The site on small ribosomal subunit protein uS19 from Leptospira biflexa serovar Patoc poses a mixed chemical problem. Its strands and loops expose methionine, phenylalanine, valine and proline side chains, with lysines and an arginine close by. A binder has to cover a greasy surface while accommodating positive charges that are costly to take out of water.

Target sequence: MARSLKKGPFIDDHLMKKITKLNSEGKKTPFKSWSRRSTIYPDMIGHTVMIHNGKAFVPVYVNENMIGHKLGEFAPTRTFKGHGGDKKVAKK

Starting nanobody (VHH) sequence: EVQLVESGGGLVQPGGSLRLSCAASGFTFKRFHLSWVRQAPGKGLEWIGEINYDQTTYYNPSLKSLVTISRDNSKNTLYLQMNSLRAEDTATYYCTAWREDEADSDIVDMYWGQGTTVTVSS

Co-folded model of the target and the binder:
């Protein structure tokens, strides 16, 4: 909050364009996105964005409580706490 | 008419196991990716995992050791096996089906079931 705000929170252009188009058409059709780093804007409320988590598209239904968070927070990835790299690991 | 109908929910004791089913109709089941999502009371949706049309599975890492997703294309049925259930697994469990729209691959055709409730309690 105290950092420079010469621009609003980050959002990929193609994501905002898709949301704006769907809203102008009155539609909530789900769509795919790889933009995990985009910030959730109020314009997105009620939309379902299928967010890629590195392996699969996770359906993320956007509600009011999610505004200000990044989309990727809701599409879980592999956990790497303390030991991710060598676990090649038969889990694949 | 597209339908996804979950079943197999109910009351189960901690440490128990449960298998949920999702029966599908009204679409070409084998061409869809399928997923399980759950919602605990008063919480948001939590993704459990997905099984692709080609049988490849992906899991929420926090749940991976506790759940197994499978599909039977001959019965148009998706399954969720849950083991070692705990009170925190109490939720409504939804199945979904999706595929890319033929005209616009960024858009998806997506269907949701109405959910089945699992209660984990002594």
């Amino acid at each position: 909050m105290a950092r420079s705000l010469k621009k609003g929170p980050f959002i990929d252009d193609h994501l905002m364009k898709k949301i704006t188009k769907l809203n102008s058409e009155g539609k909530k059709t789900p769509f795919k996105s790889w933009s995990r780093r985009s910030t959730i804007y109020p314009d997105m409320i009620g939309h379902t964005v299928m967010i890629h988590n590195g392996k699969a598209f996770v359906p993320v239904y956007v509600n009011e409580n999610m505004i200000g968070h990044k989309l990727g927070e809701f599409a879980p990835t592999r956990t790497f706490k303390g030991h991710g790299g060598d676990k090649k690991v038969a889990k694949k | 008419e597209v339908q996804l109908v979950e079943s197999g929910g109910g009351l189960v004791q901690p440490g128990g196991s449960l298998r949920l089913s999702c029966a599908a109709s009204g679409f070409t089941f084998k061409r869809f990716h399928l997923s399980w999502v759950r919602q605990a009371p008063g919480k948001g949706l939590e993704w459990i995992g997905e099984i692709n049309y080609d049988q490849t599975t992906y899991y929420n890492p926090s749940l991976k050791s506790l759940v197994t997703i499978s599909r039977d294309n001959s019965k148009n049925t998706l399954y969720l096996q849950m083991n070692s259930l705990r009170a925190e697994d109490t939720a409504t469990y939804y199945c979904t089906a999706w595929r890319e729209d033929e005209a616009d691959s960024d858009i998806v055709d997506m269907y949701w079931g109405q959910g089945t409730t699992v209660t984990v309690s002594s």

All structures and outcomes here come from computation and are plausible predictions that no measurement has confirmed. Numbering is sequential along each chain and follows no antibody scheme.

At the start, the binder's third variable loop, CDR3, lies across target Pro30, Lys32, Met50 and their neighbours. Binder Tyr58 in CDR2 and framework residues Trp47, Asn60 and Pro61 cover a second patch around target Ala56 and Pro76. Each mutant is made from, and compared with, the best binder so far, called the working design.

## Mutant 1

In R31S/A103P/I107E/M110L, two replacements fall at the interface: binder Ile107 rests against target Lys18 and Thr29, and binder Met110 against target Pro30, Met50 and Pro59. The other two positions make no lasting contact.

The set is predicted to improve binding, and this mutant becomes the working design. The new glutamate keeps both neighbours and forms a salt bridge with target Lys18, as binder Asp106 now does too. The leucine adds target Thr48 to the methionine's contacts. Charge pairing is a plausible cause, though no replacement is tested alone.

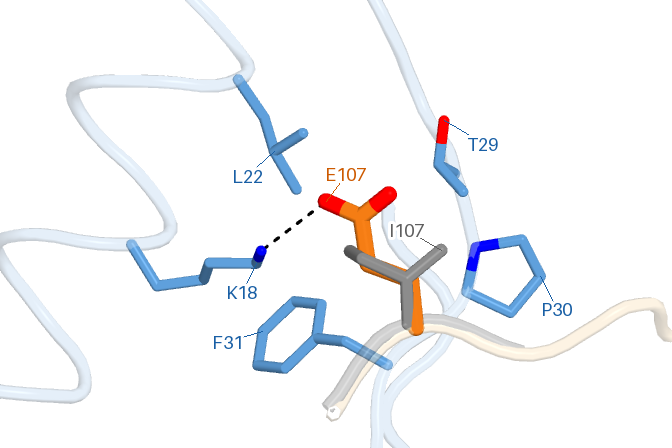
I107E, with the old side chain gray, the new one orange, and target Lys18, Leu22, Thr29, Pro30 and Phe31 blue. Each close-up shows one of several predicted models, with close polar atoms joined by dashes; the text follows the consensus of the predictions, so the two can differ.

## Mutant 2

E50F/W98I/V108M alters three contact residues. Binder Glu50 touches target Ala56, and binder Trp98 covers target Lys32, Met50 and Phe57. Binder Val108 sits against target Pro30, Lys32 and Met50, with a backbone hydrogen bond to the proline.

Predicted binding is far weaker, and the mutant is dropped. It cannot be placed reliably on the target, so there are no new contacts to interpret. Removing a broad ring while lengthening the valine may spoil the fit around target Met50.

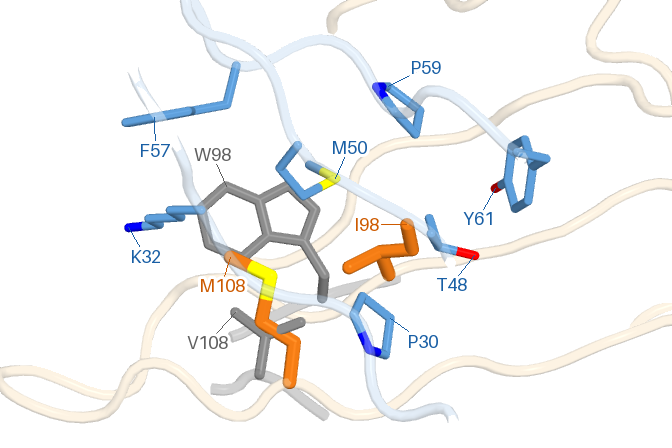
V108M and W98I with target residues including Pro30, Lys32, Met50 and Phe57.

## Mutant 3

E50A/Y58W/W98I changes the same glutamate and tryptophan, along with binder Tyr58, which lies on target Lys55 and Ala56.

This combination is predicted to destabilize the complex greatly and is not kept. The binder shifts: its Ala50 meets target Pro59, its Ile98 meets target Pro30, Met50 and Pro59, and its Trp58 moves to target Asn53, Val58, Ala75 and Pro76, hydrogen bonding to that proline's backbone. Binder Trp47 loses target Pro76. The fresh contacts apparently cannot make up for the original seating.

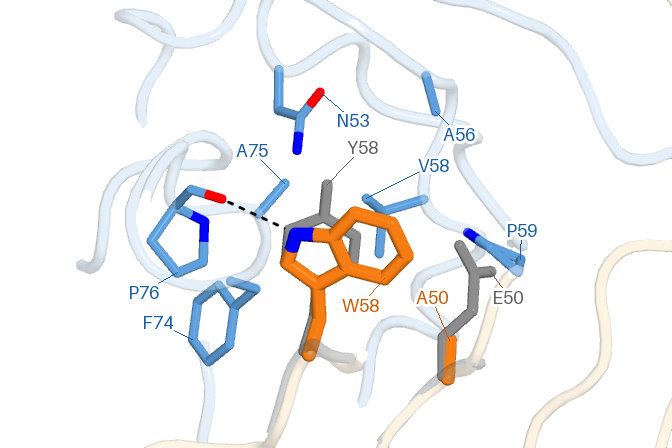
Y58W and E50A near target Asn53, Ala56, Val58, Pro59 and Pro76, with the old binder laid onto the new pose.

## Mutant 4

Next comes K30S/E100D/D101I. Binder Glu100 lies along target Lys32 and forms a salt bridge with it, while binder Lys30 and Asp101 have no steady partner.

The mutant is expected to be a stronger binder and takes over as the working design. The shorter aspartate keeps the salt bridge without the packing, and the isoleucine only grazes target Thr29. These contacts do not readily explain the gain.

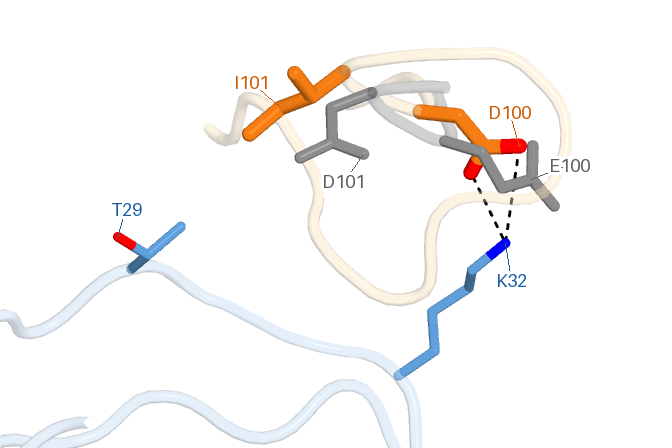
E100D and D101I with target Thr29 and Lys32.

## Mutant 5

S105Y/D106Y/E107I replaces both acids that pair with target Lys18. Binder Asp106 also shares a backbone hydrogen bond with target Lys32, which binder Ser105 just brushes.

The replacements are predicted to impair binding, so the working design stands. Binder Tyr106 keeps the backbone bond and leans on target Lys32 and Trp34, while binder Ile107 touches only target Thr29. Target Lys18 gains a backbone hydrogen bond with binder Tyr105 but loses both salt bridges, probably a poor trade.

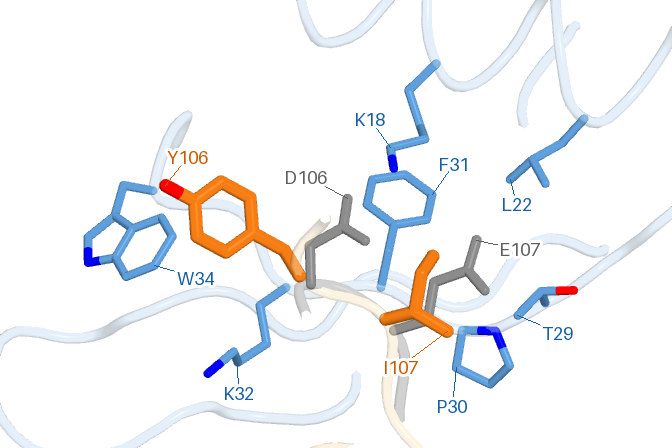
D106Y and E107I with target residues including Lys18, Thr29, Lys32 and Trp34.

## Mutant 6

E50L/Y58F/D106L/V108W spans both patches. Binder Glu50 and Tyr58 touch target Ala56, while binder Asp106 and Val108 hold the target backbone at Lys32 and Pro30.

A much weaker binder is expected, and it is set aside. No dependable bound arrangement emerges. Tryptophan may be too bulky where the two backbones run so close, but the other replacements could contribute as well.

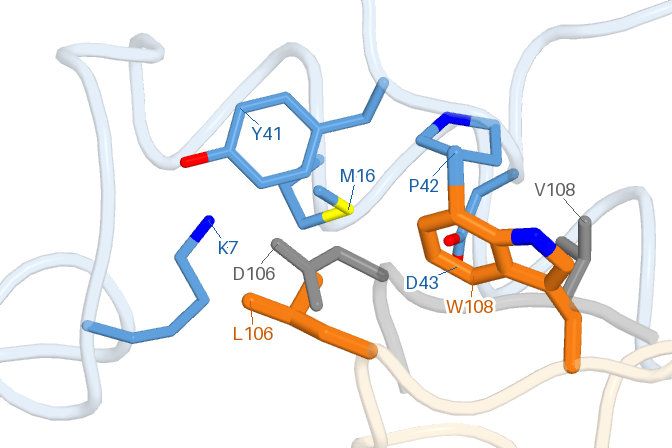
D106L and V108W near target Lys7, Met16, Tyr41, Pro42 and Asp43, with the old binder laid onto the new pose.

## Mutant 7

Y53T/Q55G/I101T changes two CDR2 residues with no regular target contact, plus binder Ile101, which skims target Thr29.

Predicted binding is about the same, and the working design is retained. The threonine in CDR3 loses that light touch, which suggests it matters little. Binder Val37 and Leu45 pick up Val89 in the target's tail without evident benefit.

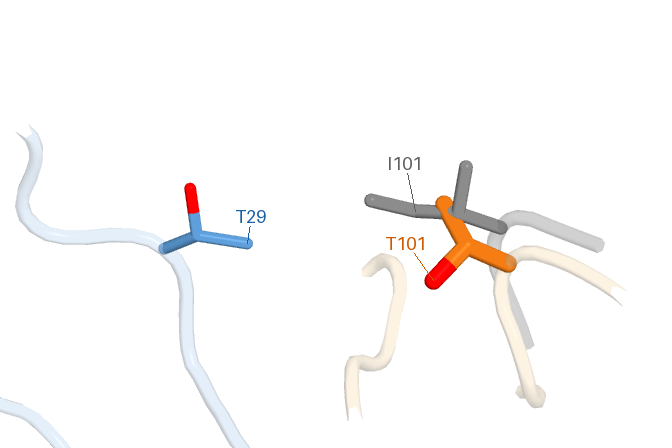
I101T with target Thr29.

## Mutant 8

Of the residues replaced in L34M/E102G/E107D, only binder Glu107 meets the target, at Lys18 and Thr29.

The complex is predicted to be about as stable as before, and nothing is carried forward. Binder Asp107 keeps the salt bridge but no longer lies along target Lys18, and binder Asp106 loses its own bridge. A single acid at this lysine may be nearly enough.

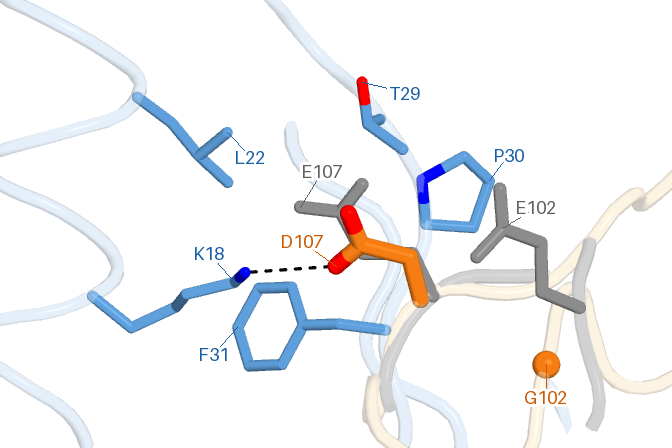
E107D and E102G with target Lys18, Leu22, Thr29, Pro30 and Phe31.

## Mutant 9

Y58I/W98R/D100Q/E107D removes the binder's rings from target Lys55 and Ala56 and from target Met50 and Phe57. It also neutralizes the acid at target Lys32 and shortens one at target Lys18.

Together these are predicted to impair binding severely, and they are discarded. The binder's position is too uncertain to assign contacts. Arginine would seem ill suited to a nonpolar patch flanked by lysine, although its effect is not isolated.

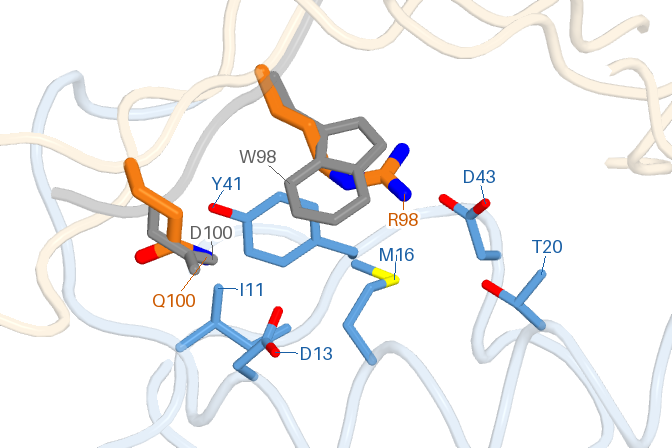
W98R and D100Q near target Ile11, Asp13, Met16, Tyr41 and Asp43, with the old binder laid onto the new pose.

## Mutant 10

Y58Q/E107M/L110W replaces the tyrosine on target Lys55 and Ala56, the glutamate paired with target Lys18, and the leucine on target Pro30 and Thr48.

Predicted binding is much weaker, leaving the working design in place. Yet the glutamine keeps the tyrosine's neighbours, the methionine spreads over target Lys18, Leu22, Thr29 and Phe31, and the tryptophan reaches target Pro30, Met50 and Pro59. The lost ring, lost charge or added bulk could each be costly; the contacts alone do not explain so large a drop.

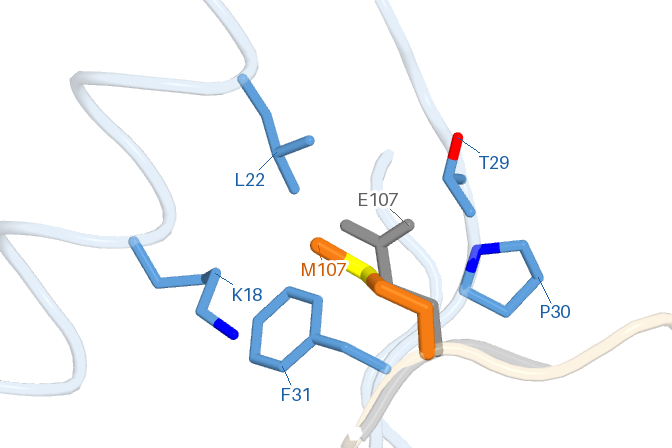
E107M with target Lys18, Leu22, Thr29, Pro30 and Phe31.

## Mutant 11

In H33N/Q55G/I101T, binder His33 and Gln55 have no settled contact, and binder Ile101 scarcely reaches target Thr29.

No real change in binding is predicted, and the mutant is not adopted. None of the new side chains engages the target. Contacts appear elsewhere with target Asp86 and Lys92, again suggesting that the tail offers little.

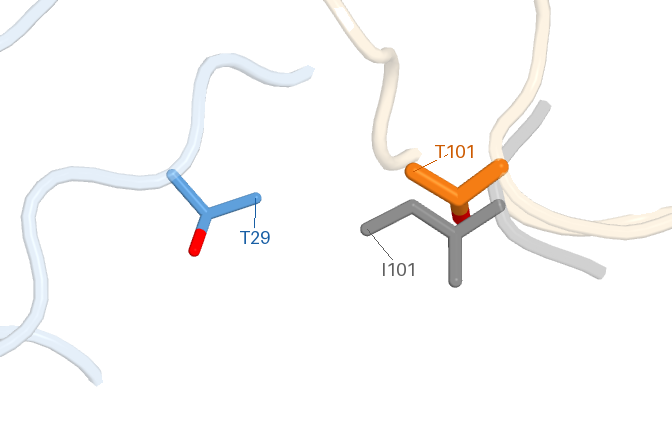
I101T shown beside target Thr29.

## Mutant 12

E50M/T96L/E107F makes three positions nonpolar. Binder Glu50 touches target Ala56, binder Thr96 has no steady partner, and binder Glu107 bridges to target Lys18.

This mutant is expected to bind about as well as the working design, which stays. The methionine keeps target Ala56, the leucine finds target Pro59, and the phenylalanine covers target Lys18, Leu22, Thr29 and Phe31. Added nonpolar contact may offset the lost salt bridge, so that charge appears replaceable in some settings.

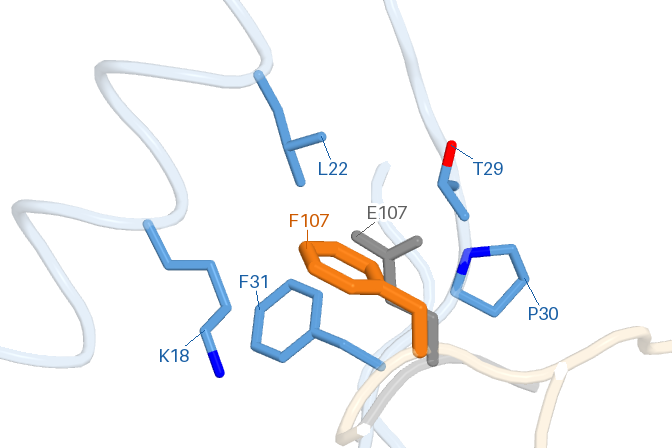
E107F with target Lys18, Leu22, Thr29, Pro30 and Phe31.

## Mutant 13

Y58D/D106Q/E107T/V108I takes the ring off target Lys55 and Ala56, removes both acids at target Lys18, and enlarges the valine beside target Pro30.

The set is predicted to destabilize the complex sharply and is rejected. With no trustworthy pose, the cause is uncertain, but losing aromatic packing and charge pairing together could loosen both patches.

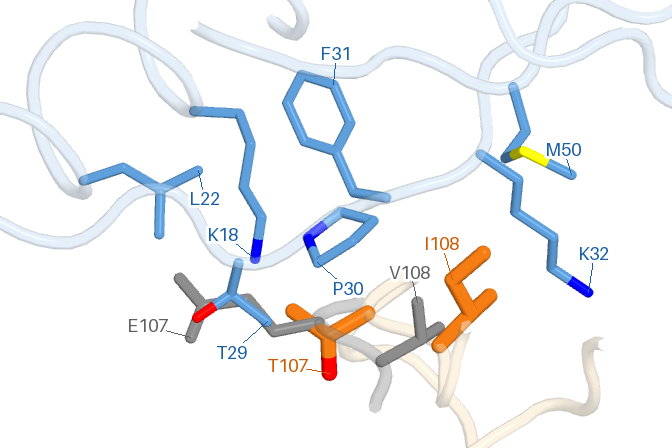
V108I and E107T with target residues including Lys18, Thr29, Pro30, Lys32 and Met50.

## Mutant 14

T96V/W98M/D106I stays within CDR3. Binder Thr96 is free of lasting contacts, binder Trp98 covers target Met50 and Phe57, and binder Asp106 engages target Lys18 and Lys32.

The result is expected to be a far weaker binder and goes no further. The methionine reaches target Met50 but misses Phe57. The isoleucine keeps the backbone bond and touches target Phe31 but cannot form a salt bridge, and the valine only brushes target Pro59. Reduced aromatic cover and lost charge pairing are both likely contributors.

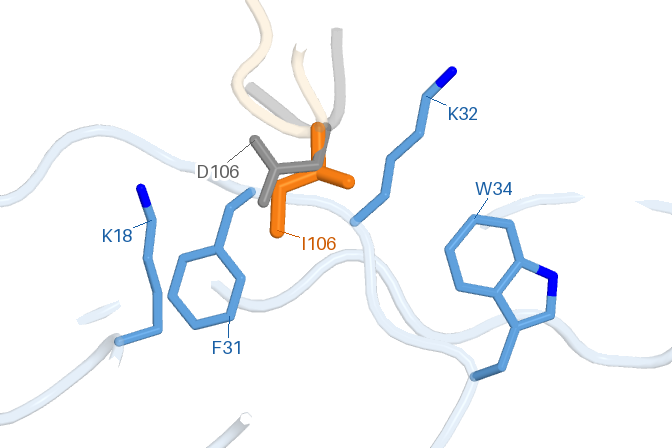
D106I with target Lys18, Phe31, Lys32 and Trp34.

## Mutant 15

H33N/E102G/E107D recombines earlier replacements. Among the old residues, only binder Glu107 touches the target, at Lys18 and Thr29.

Predicted binding is slightly weaker, so the working design is unchanged. As in mutant 8, the new aspartate bridges to target Lys18 while binder Asp106 stops doing so. Here binder Val108 also loses target Met50, which might account for the small difference.

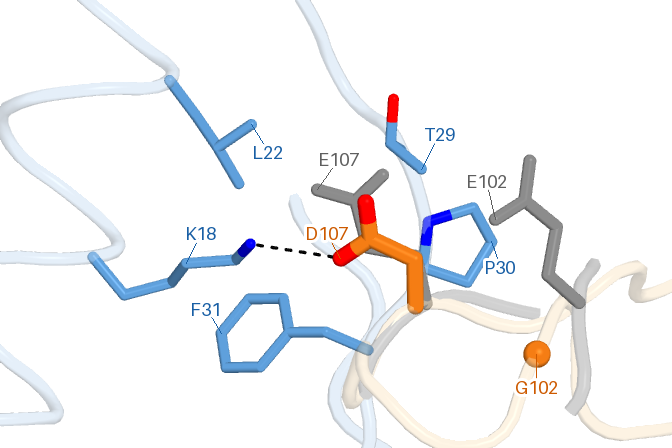
E107D and E102G beside target residues including Lys18 and Thr29.

## Mutant 16

D54G/Q55G/D109E replaces two residues in CDR2 and one in CDR3, none in steady contact with the target.

The replacements are predicted to stabilize the complex and are carried forward. The new residues make no steady contact either, so the interface offers no direct explanation. Paired glycines might let CDR2 turn with less strain, but that is conjecture.

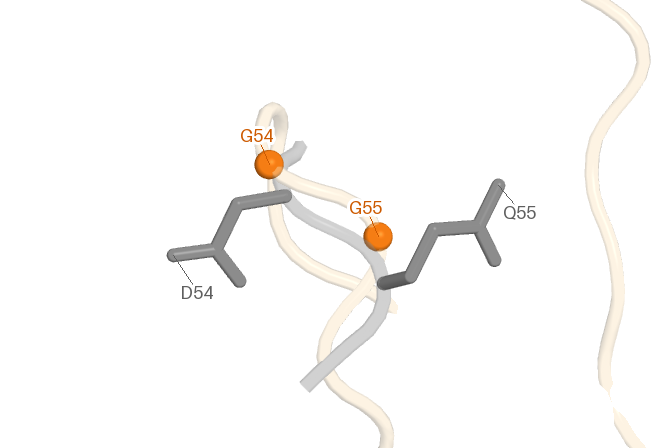
D54G and Q55G, with no target residue close enough to be drawn.

## What this target wants

Mutant 16 is the best design overall, combining its replacements with those of mutants 1 and 4. Its predicted binding is far stronger than that of the starting nanobody, and its interface is modelled with confidence.

Final sequence: EVQLVESGGGLVQPGGSLRLSCAASGFTFSSFHLSWVRQAPGKGLEWIGEINYGGTTYYNPSLKSLVTISRDNSKNTLYLQMNSLRAEDTATYYCTAWRDIEPDSDEVELYWGQGTTVTVSS

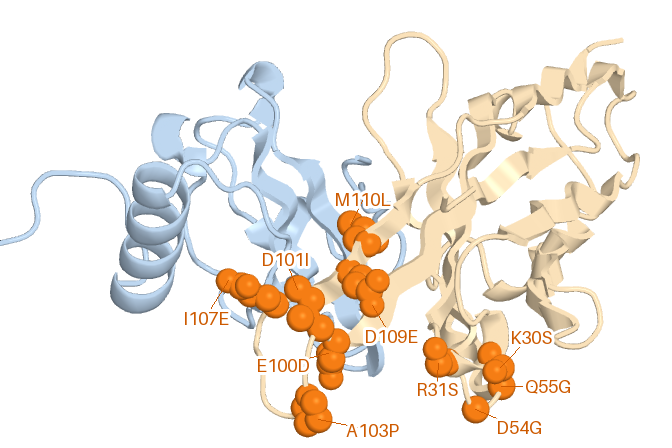
The whole final complex, with the target pale blue, the binder pale orange, and side chains that differ from the start as orange spheres.

The predictions favor a nonpolar core with acids at its edge. In the core, binder Trp98 covers target Lys32, Met50 and Phe57, binder Tyr58 rests on target Lys55 and Ala56, and the binder's compact Val108 bonds to the backbone of target Pro30. Every mutant that changes one of these is predicted to bind far more weakly, though always alongside other replacements. Binder Leu110 and Trp112 add nonpolar cover at target Pro59, while binder Trp47, Asn60 and Pro61 meet the target loop from Pro76 to Arg78.

At the edge, the favored arrangement pairs binder Asp100 with target Lys32, and binder Asp106 and Glu107 with target Lys18. Binder Asp106 also holds the backbone of target Lys32. Binder position 107 has some latitude, accepting aspartate or phenylalanine in certain combinations.

The predictions argue against replacing the core aromatics, enlarging binder Val108, stripping both acids from target Lys18, or counting on contacts with the target's tail. They also suggest that loop positions outside the interface are worth varying.